Engineer: The surface the binder covers is a helix and nearby loops on an EthD domain-containing protein from a Gammaproteobacteria bacterium.

The target sequence is MAKYLFLAFTNPRSAAQEDEFNQWYTQNHVVDVLNVPGFVSARRFRLAPAQFPLADQAHTLRYLALYEMETDDPAATLREVVARVGTADMQYINAFDMDTLQASLFEEIMPLVQAREVQRPPRT

The 85-residue starting minibinder is SAEEERKQLNAAVELVLRVGSPSARAKLRAAIEKGDDAIILYLNKLLSDKKARKRIKDKLSEEEQEILFPARLLIVRKASAILSQ

Co-folded model of the target and the binder:
């Protein structure tokens, strides 16, 4: 099976709904996505205050859901997600801003490498 | 349910016929004559376009935008099913 990252960059619909958005996302939505065959793990992140200065671009999406996905047919796996959207198997709340959602699927081209596995001697 | 889905689709159609551009309204009317699959595919195309979606939503009340949200989820789901056939 090939390995992928499915990245969902999101915002709450409003500042007043942000707590509701985060509670729903972590407690309900992540579980609903992981119930789709092919999804194997999930983590959520918030845009940090510190950012890389050489990438001079606007940071308009404040939340990231990172899913690991393992499948022989990524298009079919994603179609199953879409088939569940808005049903009892994947209910959405109004606190979710669908208008700014950006999602991308990335194919693994290098296996996980730990820093300790590739340490180099200090250069002089 | 099928009844809830019909209401959601009808609500989206009604909103777009009221506030859509003349071109969007004409295309939606043509889709209505062809049937539900054509309606779903057209509304998916229209509401997936960021500029067209913003122009429509800017003319809607907050209550109407809340009505459009579940309809849009339905439209995306049904369009995906049609295109997968």

Analyst: The structures and outcomes here are all computed, not measured. The target's helix presents R79, V82 and A83, while its loops supply R13, V85, G86, T87, Y92, N94, M98 and D99. The binder meets them with its fourth and fifth helices.

Engineer: The opening trial makes V76→L and S80→N in the binder's fifth helix. V76 grazes the target's V82 and M98, and S80 rests on V82. Harmful or helpful?

Analyst: Helpful, as predicted, so both carry forward. L76 makes the same light contacts, while N80 keeps V82 and hydrogen-bonds to the target's R79 backbone. The longer amide may help, but neither substitution is tested alone.

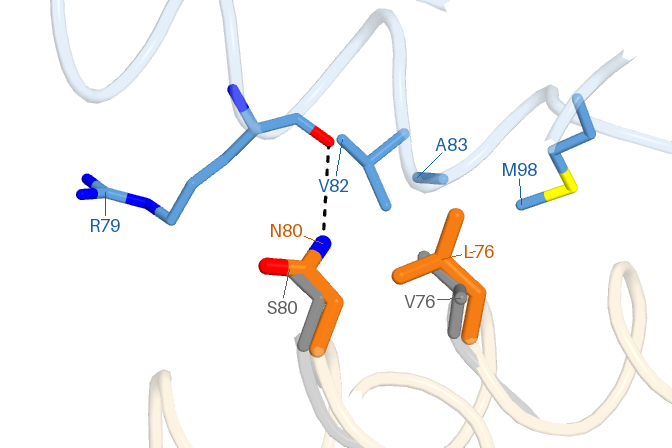
S80→N and V76→L by the target's R79, V82 and M98, with old side chains gray, new ones orange and target residues blue. Throughout, dashed lines are the polar contacts of just the one model drawn; the discussion ignores those that don't recur across predictions.

Engineer: L76→R and N80→S change those same residues by the target's V82. Keep or drop?

Analyst: Drop them; predicted binding suffers greatly. The binder has no reliable placement, possibly because a charge arrives beside nonpolar side chains as the amide leaves.

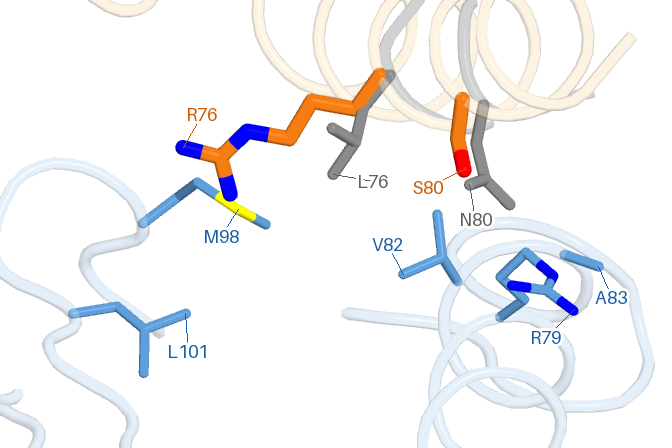
N80→S and L76→R by the target's R79, V82 and M98.

Engineer: Take K57→H, L73→V and N80→D. K57, in helix four, pairs with the target's D99 near R13, L73 touches V85, G86, Y92 and M98, and N80 bonds to R79. How would you classify the effect?

Analyst: Strongly detrimental in the prediction. No trustworthy complex emerges, and the three substitutions cannot be separated here.

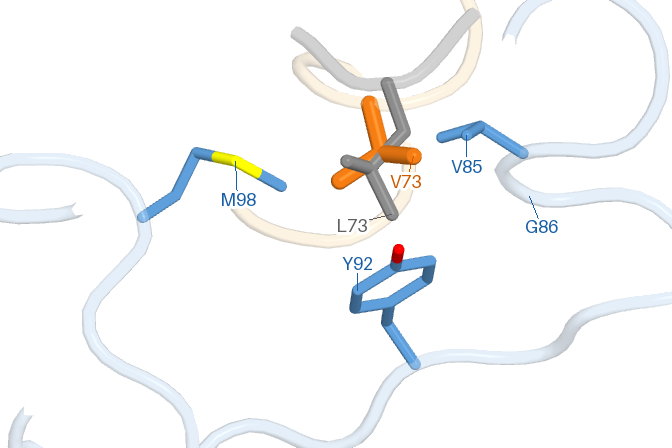
L73→V by the target's V85, G86, Y92 and M98.

Engineer: R53→K alters a helix-four residue that lies against the target's D99 and forms a salt bridge with it. Harmful or helpful?

Analyst: Harmful to modelled binding. Lysine keeps both interactions, and the binder's K57 and F69 gain contact with the target's D99 and I93, respectively. However, F69 loses M98, R72 its bridge to D99, and L73 its contact with G86. Arginine's broader tip may position the helices better.

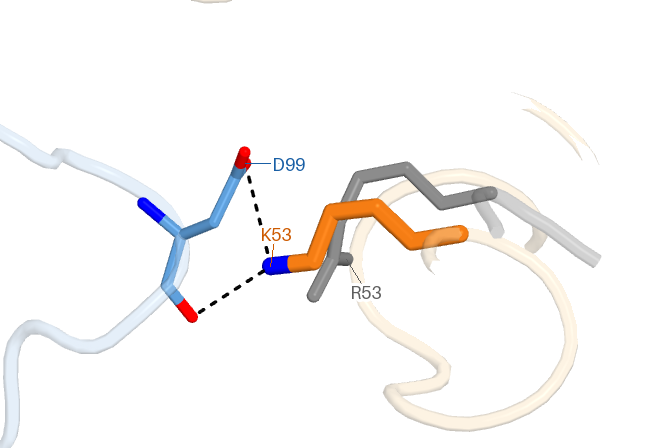
R53→K by the target's D99.

Engineer: R72→K changes a helix-five residue that presses on the target's M98 and pairs with D99. Would you keep it?

Analyst: Drop it; computed binding suffers. K72 loses the bridge and only brushes M98, which the binder's F69 and L73 also release. Poorer packing on that methionine is a likely cause.

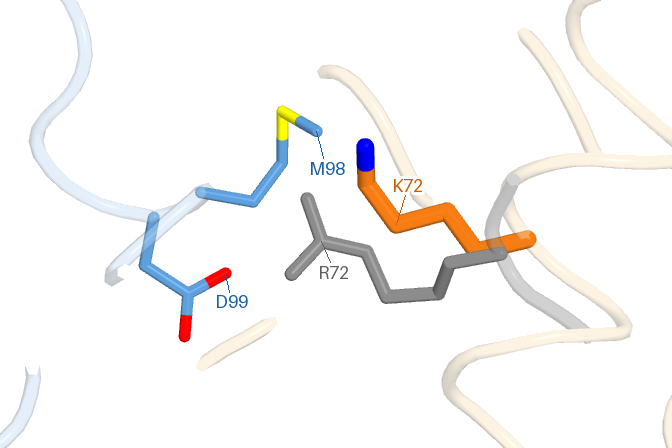
R72→K by the target's M98 and D99.

Engineer: How do you classify L73→V alone, where leucine spans the target's V85, G86, Y92 and M98?

Analyst: Severely detrimental to predicted affinity, with no dependable binding position. Valine is shorter and less suited to helices, so it probably cannot fill this nonpolar site. That alone could account for the earlier triple's result.

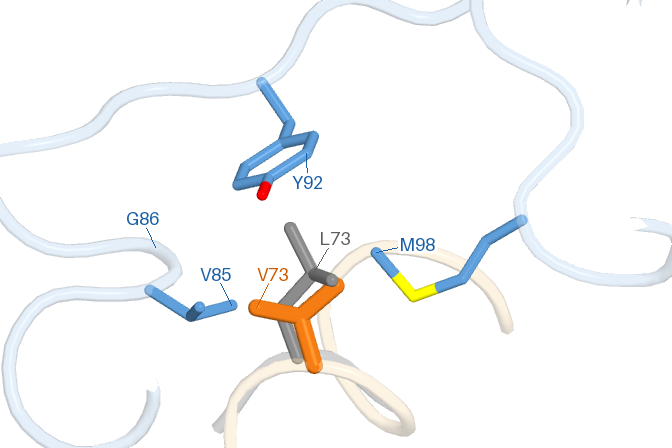
L73→V by the target's V85, G86, Y92 and M98.

Engineer: R77→P replaces a helix-five arginine that lies on the target's A83 and T87 and hydrogen-bonds to the V85 backbone. Harmful or helpful?

Analyst: Very harmful, by prediction, and the placement becomes uncertain. Proline cannot donate that bond and may also kink the helix.

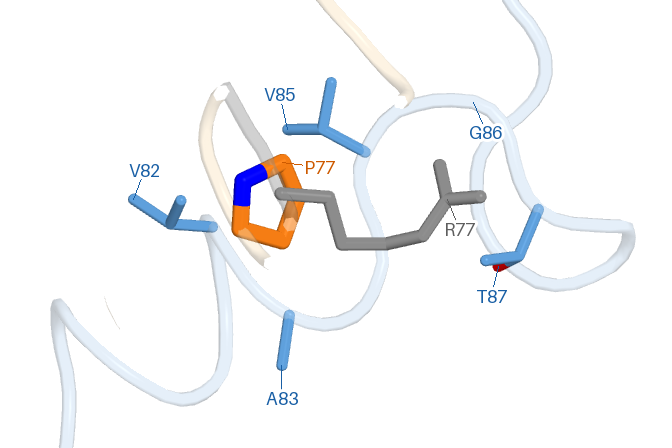
R77→P laid onto the earlier design's pose, by the target's A83, V85 and T87.

Engineer: Consider Q65→G, R72→Q and R77→K, all in helix five. Q65 skims the target's R13, R72 meets M98 and D99, and R77 holds the V85 backbone. Keep or drop?

Analyst: Drop them; expected binding falls sharply, without a convincing complex. Glycine may loosen the helix and lysine may not reproduce arginine's bonding, but no single cause is isolated.

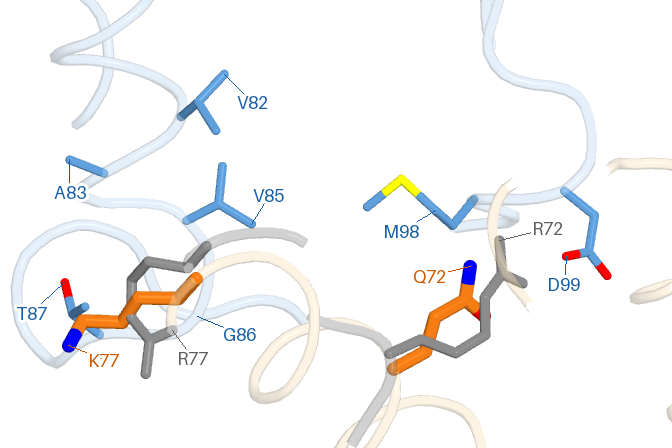
R77→K and R72→Q by the target's V85, T87, M98 and D99.

Engineer: R72→I again changes the residue on the target's M98 and D99. Enhancing, neutral or detrimental?

Analyst: Enhancing in the prediction, and it joins the best design so far. I72 stays on M98 without the salt bridge. The binder's R53 shifts its packing from D99 to M98, while L73 loses V85 and M98. Since lysine only brushed the methionine, nonpolar contact from position 72 seems to matter more than charge.

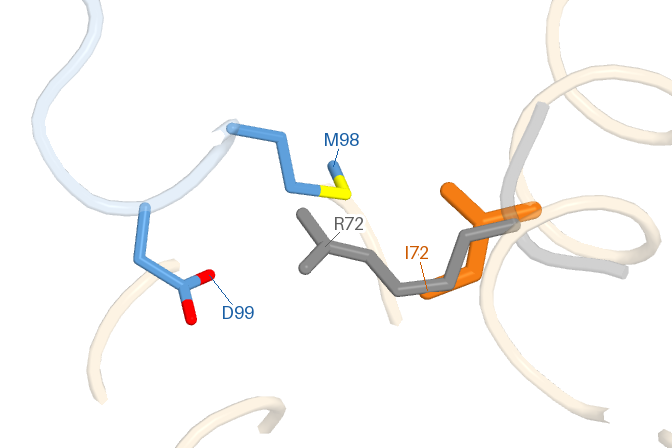
R72→I by the target's M98 and D99.

Engineer: Are R53→M and Q65→M harmful or helpful? R53 now touches the target's M98 and bridges to D99, and Q65 grazes R13.

Analyst: Very harmful to modelled binding. M65 still grazes R13, but M53 has no lasting contact. The binder's F69 and I72 lose M98 and its E66 loses N94, although F69 gains I93 and L73 regains V85. Losing the charge opposite D99 is a plausible but unisolated cause.

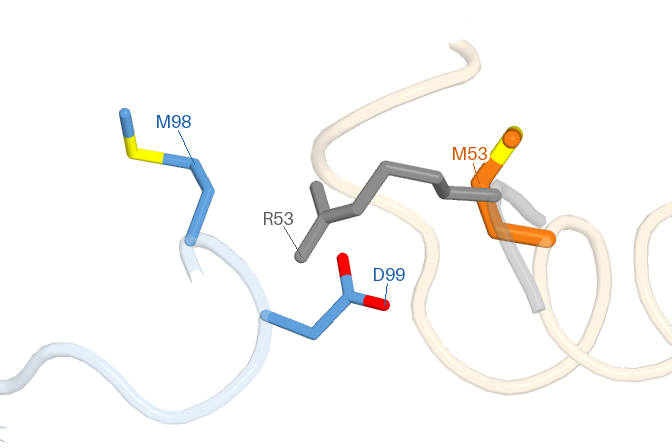
R53→M by the target's M98 and D99.

Engineer: E66→Q and R77→Q change helix-five residues on the target's N94 and its A83, V85 and T87, respectively. Would you keep them?

Analyst: Drop them; predicted binding is much poorer, with no settled arrangement. Glutamine may be too short to replace R77, though the other substitution could contribute.

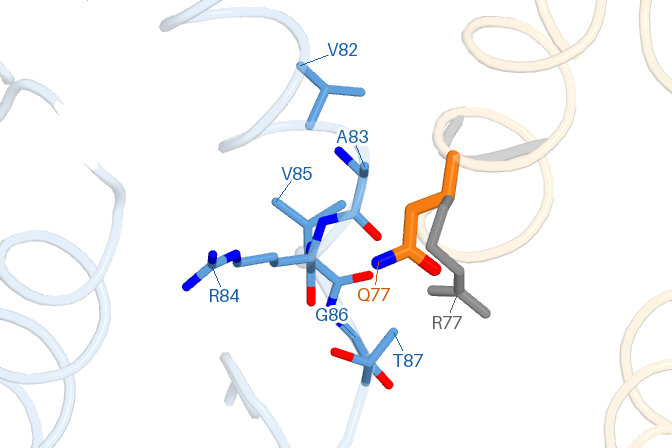
R77→Q laid onto the earlier design's pose, by the target's A83, V85 and T87.

Engineer: Classify F69→V, where the helix-five ring sits against the target's Y92 and M98.

Analyst: Strongly detrimental to computed affinity. V69 only skims R13, and the binder's R53 leaves M98, although its K50 gains a bond to the target's L101 backbone and R77 packs against V85. Valine's branching near the backbone may keep it from reaching M98.

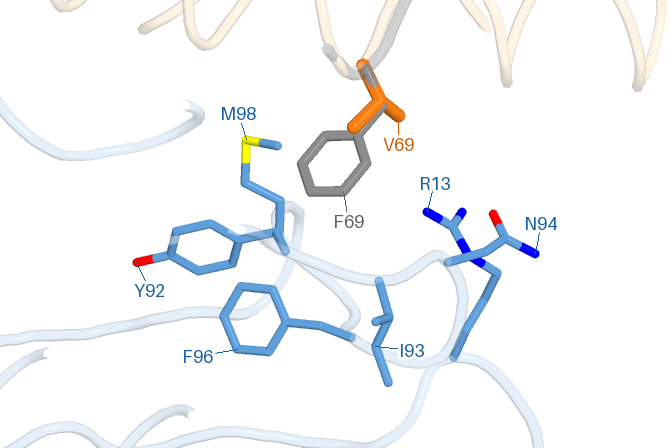
F69→V by the target's R13, Y92 and M98.

Engineer: Take Q65→M, F69→L and L73→H. Q65 brushes the target's R13, F69 meets Y92 and M98, and L73 meets G86 and Y92. Harmful or helpful?

Analyst: Very harmful, as modelled, leaving no credible placement. Polar histidine may suit leucine's site poorly, but the blame cannot be assigned.

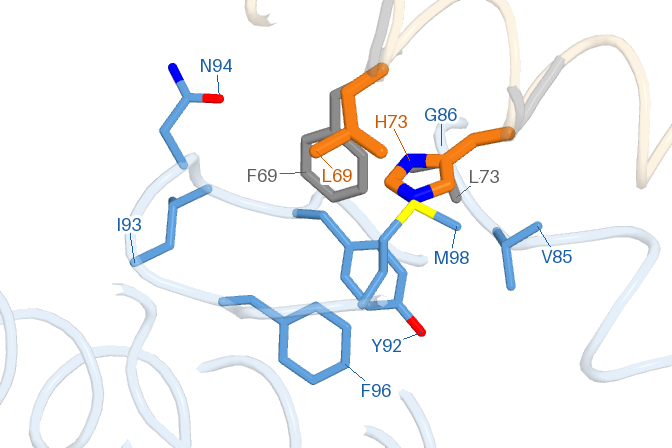
L73→H and F69→L laid onto the earlier design's pose, by the target's G86, Y92 and M98.

Engineer: K34→E reverses a charge in helix two, with no steady target contact. Keep or drop?

Analyst: Either way; predicted binding hardly shifts, and lysine stays. Glutamate is also out of contact, which probably explains it.

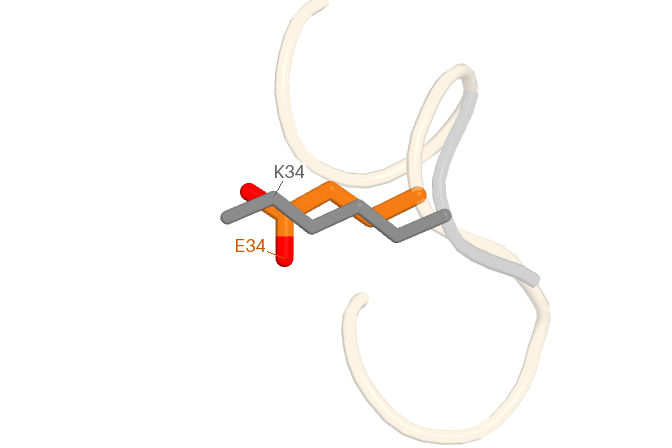
K34→E, with no target residue close enough to draw.

Engineer: How would you classify F69→N, replacing the ring on the target's Y92 and M98?

Analyst: Enhancing, by prediction, so it carries forward. N69 gives up Y92 but keeps M98, which the binder's L73 regains and R53 loses. Unlike valine, asparagine stays on the methionine, so an aromatic ring seems unnecessary. The contacts don't fully explain the gain.

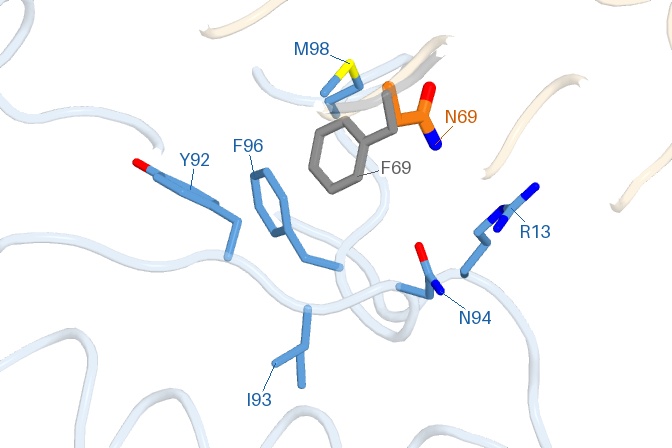
F69→N by the target's Y92 and M98.

Engineer: Now R53→Y, L76→M and R77→Y. R53 pairs with the target's D99, L76 rests on V82, and R77 holds A83, V85 and T87. Harmful or helpful?

Analyst: Very harmful to expected binding, with no reliable complex. Tyrosines probably cannot reproduce the arginines' interactions, though the effects are entangled.

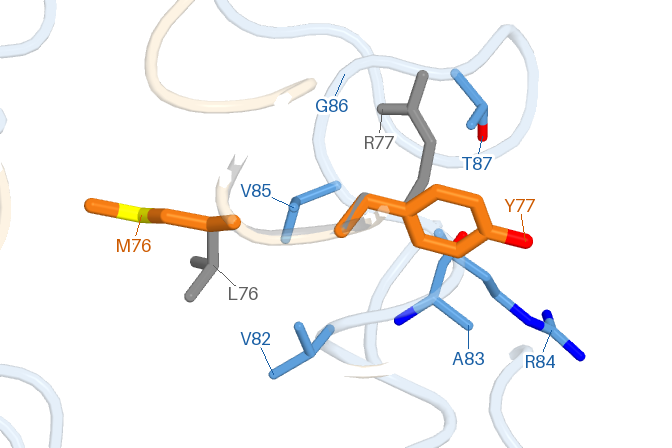
R77→Y and L76→M laid onto the earlier design's pose, by the target's V82, A83, V85 and T87.

Engineer: L28→V shortens a helix-two residue that makes no lasting target contact. Would you keep it?

Analyst: Either way; modelled binding is about the same, and leucine remains. Valine also stays clear of the target, so little change is unsurprising.

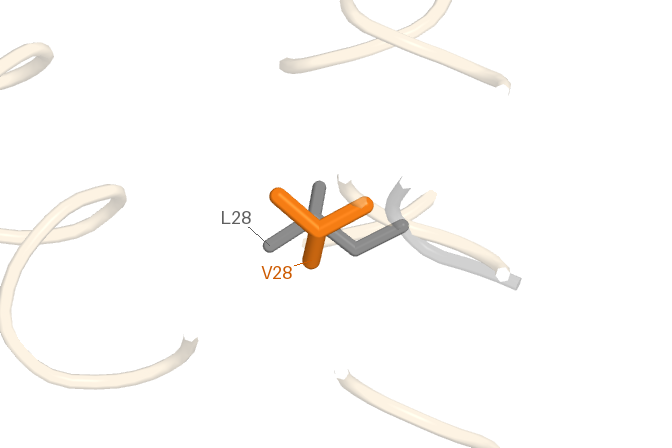
L28→V, with no target residue near enough to show.

Engineer: Classify K50→L in helix four with E66→L and S84→N in helix five. K50 bonds to the target's L101 backbone, E66 touches N94, and S84 grazes R79.

Analyst: Enhancing in the prediction, and all three stay. L50 loses its bond and brushes D99, L66 packs against both R13 and N94, and N84 settles against R79. Added packing at the edges may explain it, but no substitution earns individual credit.

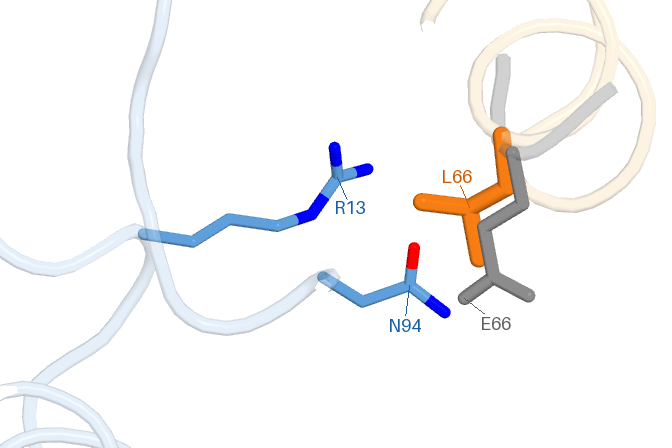
E66→L by the target's R13 and N94.

Engineer: Which design is best overall, and what does this target want?

Analyst: The best carries K50→L, E66→L, F69→N, R72→I, V76→L, S80→N and S84→N. Its predicted binding is far better than the start's, with a confidently modelled interface.

Its sequence is SAEEERKQLNAAVELVLRVGSPSARAKLRAAIEKGDDAIILYLNKLLSDLKARKRIKDKLSEEEQLILNPAILLILRKANAILNQ

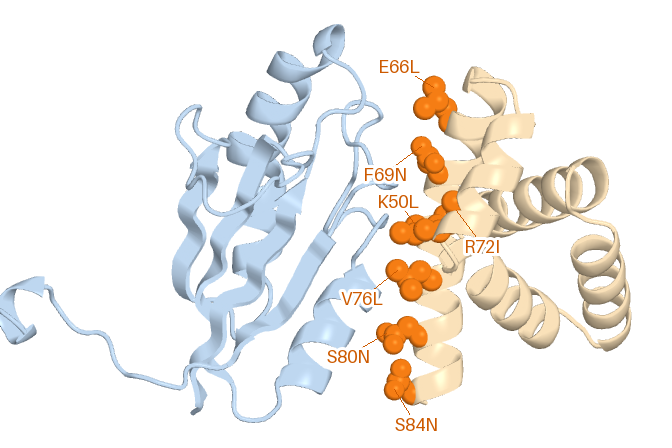
The whole final complex, with the target pale blue, the binder pale orange and side chains that differ from the start as orange spheres.

Analyst: The predictions favor close packing around the target's M98, supplied by the binder's N69, I72 and L73, with that leucine also reaching Y92. They favor positive R53 and K57 opposite the target's D99, and R77 lying on A83 and T87 while bonding to the V85 backbone. At the edges, the binder's L76 and N80 cover V82, N84 meets R79, L66 covers R13 and N94, and E62 pairs with R13, though their separate contributions are unresolved.

The predictions disfavor valine at binder positions 69 and 73, lysine at 53 and 72, and proline at 77. Every variant replacing R53, L73 or R77 fares worse, often alongside other substitutions, so those are the residues to preserve.